The target is a polymerase beta nucleotidyltransferase domain-containing protein from Cyclobacteriaceae.

Target sequence: MKGEKYSIKKQKVQKVNEPLAMAYDVSQDVELPGFLEQHREELIDLCKKHYVERMFVFGSVLNENFSSESDVDFLIKIKEVPVDVYTDSFFEIYEGLQNILNRKVDLLTEQSISNPYFLEEINRTKTLIYSE

Starting minibinder sequence: EEEERREERLLRRFRFFKRFLEEAEDDFKRNGSIRELVGEFREELDEAMEEKDFEEAREVIRELLEHLEDEAGRDRRVRRFYRRLRAFVDVLAQ

Co-folded model of the target and the binder:
Amino acid sequence: MKGEKYSIKKQKVQKVNEPLAMAYDVSQDVELPGFLEQHREELIDLCKKHYVERMFVFGSVLNENFSSESDVDFLIKIKEVPVDVYTDSFFEIYEGLQNILNRKVDLLTEQSISNPYFLEEINRTKTLIYSE
Amino acid sequence: EEEERREERLLRRFRFFKRFLEEAEDDFKRNGSIRELVGEFREELDEAMEEKDFEEAREVIRELLEHLEDEAGRDRRVRRFYRRLRAFVDVLAQ
């Protein structure tokens, strides 16, 4: 019991020490939940219209316990565009996501994430929706 | 006319933020201290927007973020709100 528990912790630490970003990008292998998949083209069109370089979904939406009352967490990177275009794109994406999904969303930008533990959690759980 | 177009864009951006704060007040009905704090800053934001003092509007948002920082470390719902607010601050600071 103690040895097996200790061995498991060492395995996790060992995986973190390697350049595992490419090997641990399992988000590319995970299918979207059905309610997101049915809107995939709308989500892609929204991204193209508003200068999105890439969009991920993360968090509870990827768990089987996700419900119709749950918020959906999105992470985006907006292209390098003039400041007014960047700002308008963010708010148009925010509003567009809520309209497409008919529910509240949380929209984060990659540059707004400063907590390394939160960033690690997102990278571990995120699923790609759109990348140009 | 160029000034008017810039003003309309700024008003639209802060109007989105005001709605965001209103939703947060509803979300924190059972956390009276956070709900009251957000409400106070929403009223300050309203005043700044009515006066078209967009620099003050930005400062109101920054100050709210600072007030939430410690509680975000202790409360998961406040931390979620703090993260959303931080994304808005980054966007507005552009």

All structures and binding outcomes described here were predicted computationally, not measured.

The first variant changed the binder's R to E at position 13 and R to N at position 80, and predicted affinity decreased sharply. R13, on helix 1, had formed salt bridges with the target's D84 and D88 and packed against T87 and F91. R80, on helix 4, had paired with the target's D71, D73 and D106. No reliable pose emerged, plausibly because both acidic patches lost a partner and one now faced a like charge.

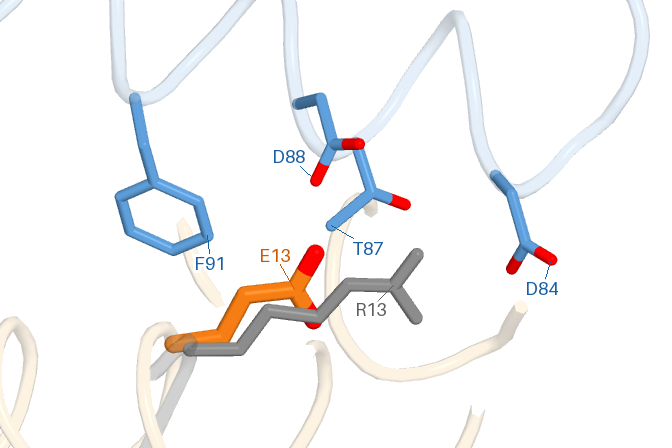
R to E at position 13, overlaid on the earlier pose near target D84, T87, D88 and F91, with the old side chain gray, the new one orange and target residues blue. In every panel, a dashed line is a polar contact in that particular model; some don't hold up in repeat predictions, and the text doesn't count them.

Substituting R to K at position 84 and L to A at position 92, both on helix 4, decreased predicted affinity. R84 had paired with the target's D106, and L92 had rested against its F91. Lysine keeps the charge but changes its geometry, while alanine gives up hydrophobic surface. The pose was too uncertain to show which mattered.

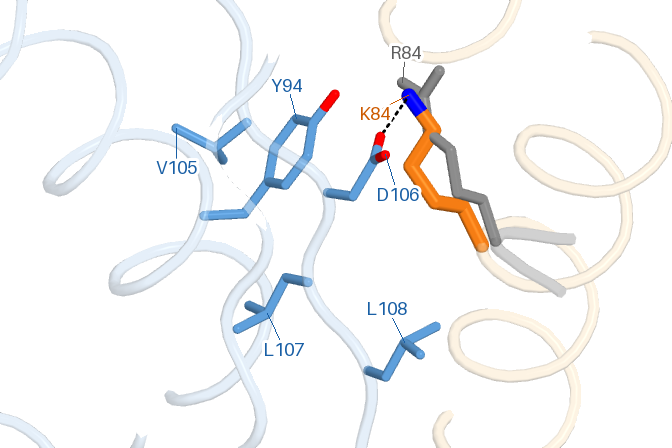
R to K at position 84, with target Y94 and V105 through L108.

With A to L at position 87 on helix 4, predicted affinity held about level. Alanine had touched the target's L108, and leucine reached its F90 as well. Binder R83 and D90 lost their packing on target F118 and S112, however, which may have offset the gain.

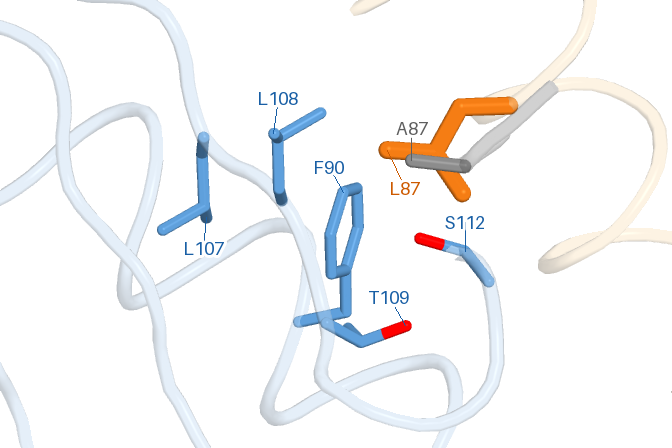
A to L at position 87, among target F90, L107, L108, T109 and S112.

R to L at position 13, together with Q to L at position 94 in the binder's terminal loop, left predicted affinity essentially unchanged. L13 kept only the contact with target T87, while L94 lay against target V83 and Y86 as glutamine had. The salt bridges of R13 therefore seemed dispensable, at least in this combination.

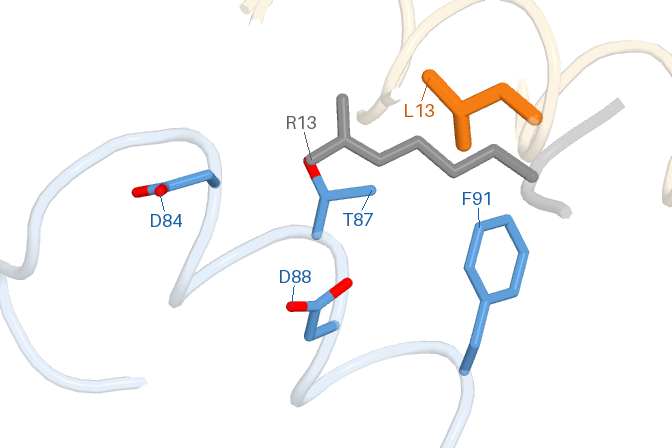
R to L at position 13, beside target D84, T87, D88 and F91.

Combining R to N at position 80 with Q to I at position 94 decreased predicted affinity. The model could not place this binder with confidence. Since position 94 had just accepted a similar hydrophobic residue, the likelier cause was the loss of R80's charge beside the target's D71, D73 and D106.

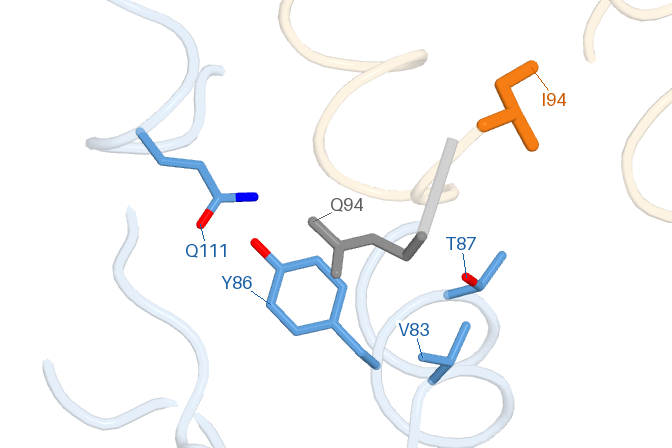
Q to I at position 94, overlaid on the earlier pose near target V83, Y86, T87 and Q111.

Two conservative helix 4 substitutions, R to K at position 83 and L to I at position 92, brought a decrease in predicted affinity. R83 had packed on the target's F118, and L92 on its F91. Side-chain shape may matter against these rings, but no dependable pose was available to support that reading.

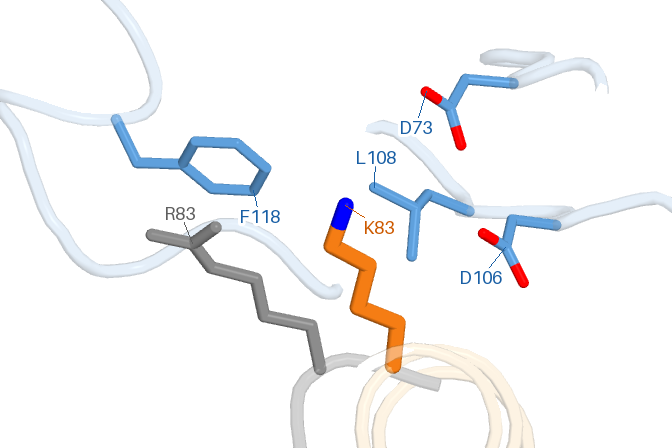
R to K at position 83, with target D73, D106, L108 and F118.

R to I at position 12 on helix 1 produced a large decrease in predicted affinity and left the pose unresolved. R12 had formed a salt bridge with the target's E92. As a lone substitution, this showed that the position mattered, probably because a short hydrocarbon offers nothing to an acidic surface.

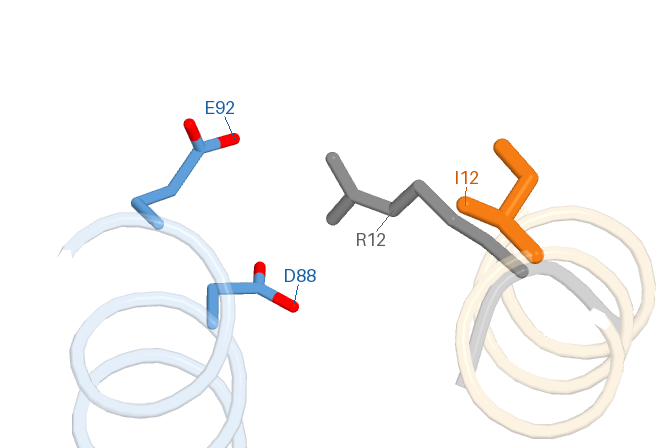
R to I at position 12, overlaid on the earlier pose near target D88 and E92.

Changing F to Y at position 16 on helix 1 made little difference to predicted affinity. Tyrosine kept the packing on target F91 and E95 and added a hydrogen bond to E92. Binder R12 lost its salt bridge to that glutamate while R19 gained one to target E95, suggesting an even exchange of polar contacts.

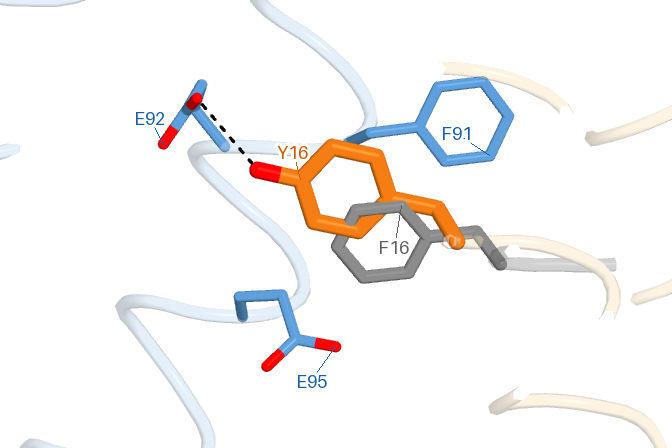
F to Y at position 16, beside target F91, E92 and E95.

A to Q at position 87 increased predicted affinity, and this variant became the running best. In place of alanine's contact with target L108, glutamine packed on F90 and hydrogen-bonded to T109 and S112. Reaching the polar rim of this hydrophobic patch apparently outweighed losses elsewhere, including the salt bridge from binder R80 to target D106.

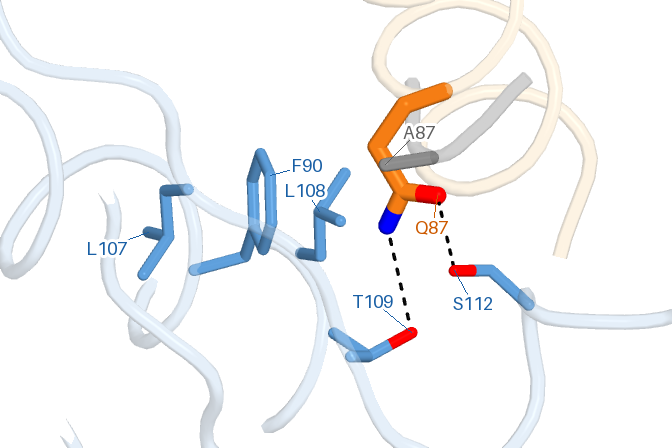
A to Q at position 87, among target F90, L107, L108, T109 and S112.

On that background, R to H at position 84 with Q to N at position 94 decreased predicted affinity. Histidine gave up arginine's salt bridges to target D71 and D106, gaining contact with Y94 and a hydrogen bond to the L107 backbone. The shorter N94 left target Y86 and only grazed V83. Either loss could have been responsible.

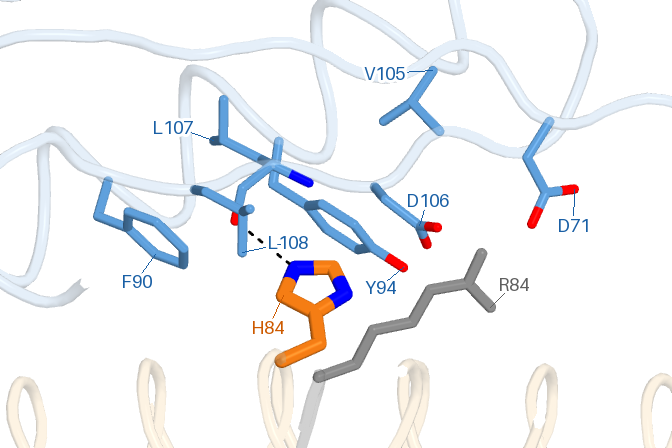
R to H at position 84, with target D71, F90, Y94 and V105 through L108.

Predicted affinity increased with E to D at position 23 and R to Q at position 84, and both were carried forward. On helix 1, D23 only brushed the target's K104, much as glutamate had. Q84 traded the salt bridges for packing on target Y94 and L107 and a hydrogen bond to the L107 backbone. An amide suits an exposed strand edge, but histidine had also made that bond, so the bond alone did not explain the gain.

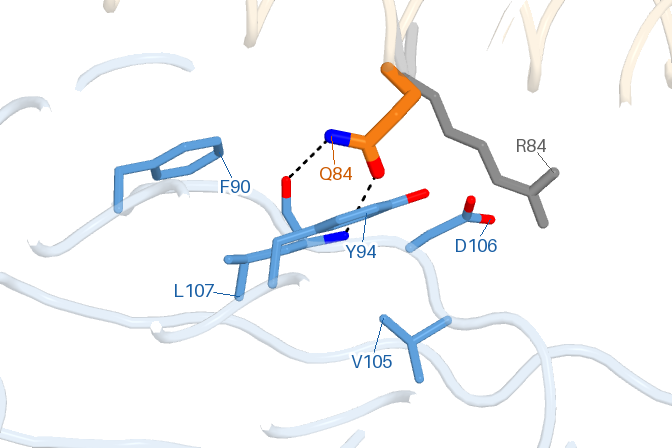
R to Q at position 84, with the old binder overlaid on the new pose near target F90, Y94, V105, D106 and L107.

F to I at position 16, paired with Q to A at position 87, gave a large increase in predicted affinity and a new running best. I16 touched the same target residues as phenylalanine: F91, Y94 and E95. A87 gave up glutamine's hydrogen bonds but stayed against target F90 and L108, while binder R12 now engaged both E92 and E95. Smaller side chains may have let the helices seat better, though neither substitution could be credited alone.

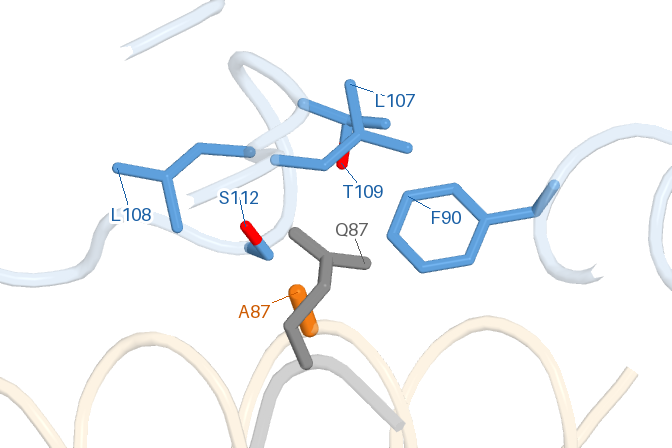
Q to A at position 87, among target F90, L107, L108, T109 and S112.

Predicted affinity barely moved after F to N at position 17 and Q to M at position 94. On helix 1, N17 packed on the target's F91, which phenylalanine had only skimmed. M94 lay on target Y86 instead of V83. Both positions appeared peripheral enough to absorb these changes.

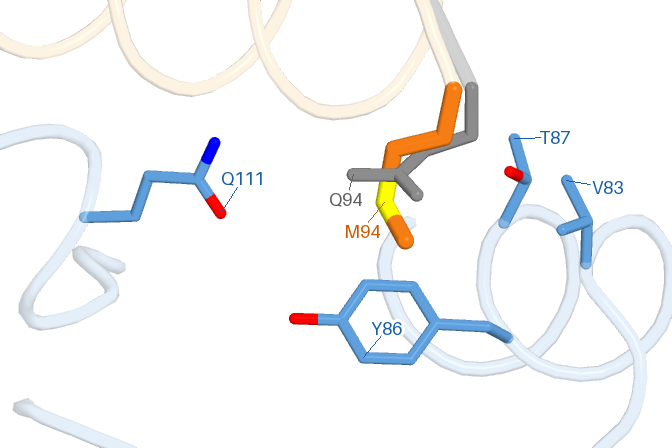
Q to M at position 94, near target V83, Y86, T87 and Q111.

Q to S at position 84 with A to M at position 87 decreased predicted affinity steeply. Serine hydrogen-bonded to target D106 but lost glutamine's hold on Y94 and L107. Methionine extended to target T109 and S112, while binder D90 lost Q111. Because position 87 had earlier accepted long side chains, shortening residue 84 was a plausible cause, though crowding remained possible.

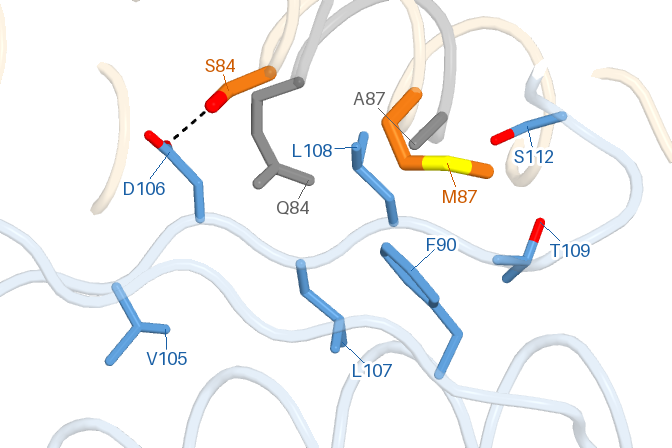
A to M at position 87 and Q to S at position 84, with target F90, V105 through T109 and S112.

Substituting A to G at position 87 and Q to K at position 94 led to a large decrease in predicted affinity. K94 kept target V83 and added Y86, but glycine lost L108 and scarcely reached F90. Binder Q84 also lost its bond to the target's L107 backbone. Removing the methyl group may have weakened both the packing and the helix.

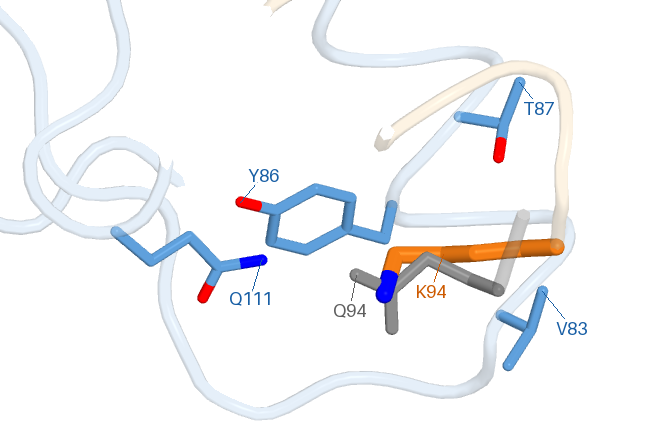
Q to K at position 94, near target V83, Y86, T87 and Q111.

With R to L at position 83 and A to S at position 87, predicted affinity decreased greatly. Leucine preserved the contact with target F118, though it removed a positive charge near an acidic region. Serine kept target F90 and hydrogen-bonded to S112 but lost L108. A hydroxyl so close to the helix backbone may suit that hydrophobic patch poorly.

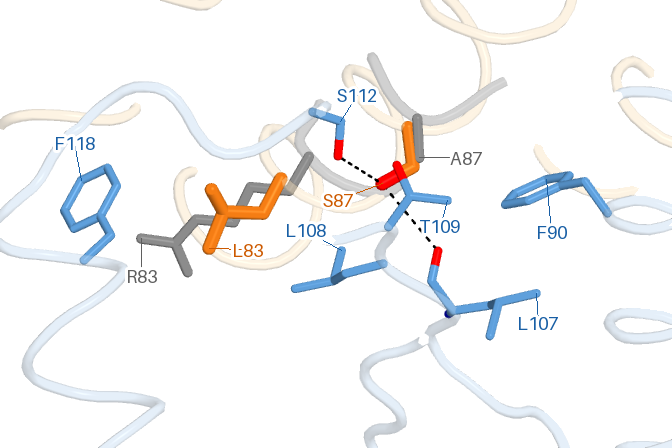
A to S at position 87 and R to L at position 83, with target F90, L107, L108, T109, S112 and F118.

R to I at position 19 alongside A to S at position 87 caused a large decrease in predicted affinity. On helix 1, isoleucine lost arginine's salt bridge to target E95 and found no stable replacement. S87 again left target L108, despite hydrogen bonds to S112 and the T109 backbone. Its presence in both steep declines made serine a suspect, but it was never tested alone.

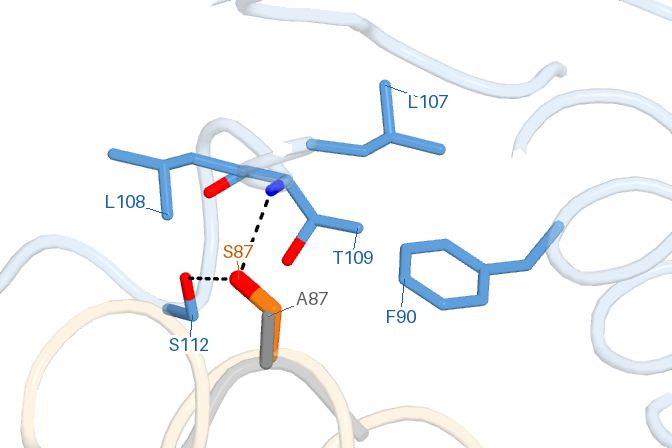
A to S at position 87, among target F90, L107, L108, T109 and S112.

The best design overall carried F to I at position 16, E to D at position 23 and R to Q at position 84, with position 87 back to alanine. Its interface was modelled with confidence, and its predicted affinity was far above that of the starting design.

Final sequence: EEEERREERLLRRFRIFKRFLEDAEDDFKRNGSIRELVGEFREELDEAMEEKDFEEAREVIRELLEHLEDEAGRDRRVRRFYRQLRAFVDVLAQ

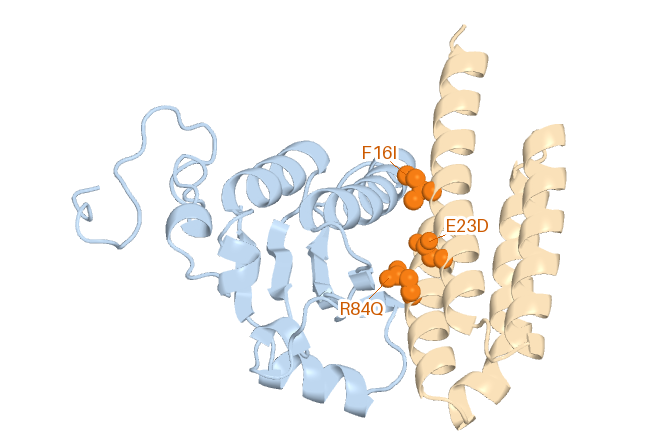
The final complex, with the target pale blue, the binder pale orange and side chains that differ from the start as orange spheres.

The predictions favored a hydrophobic center against the target's F90, F91, Y94 and L108, supplied by binder I16, F20, A87, F88, V91 and L92. At position 84 they favored glutamine, reaching the target's Y94 and L107 backbone. At position 87, glutamine helped in the starting background, but alanine paired with I16 did best.

Around that center, the predictions favored arginines facing the target's acids: most clearly R12 at E92 and E95, and probably R80 at D71, D73 and D106. Binder R19 at target E95 and R83 on target F118 were also worth keeping, while positions 17 and 94 allowed some latitude. Isoleucine at position 12 was the clearest thing to avoid. On the evidence of paired substitutions only, the predictions also disfavored an acid at 13, asparagine at 80, lysine, histidine or serine at 84, glycine, serine or methionine at 87, and replacing L92.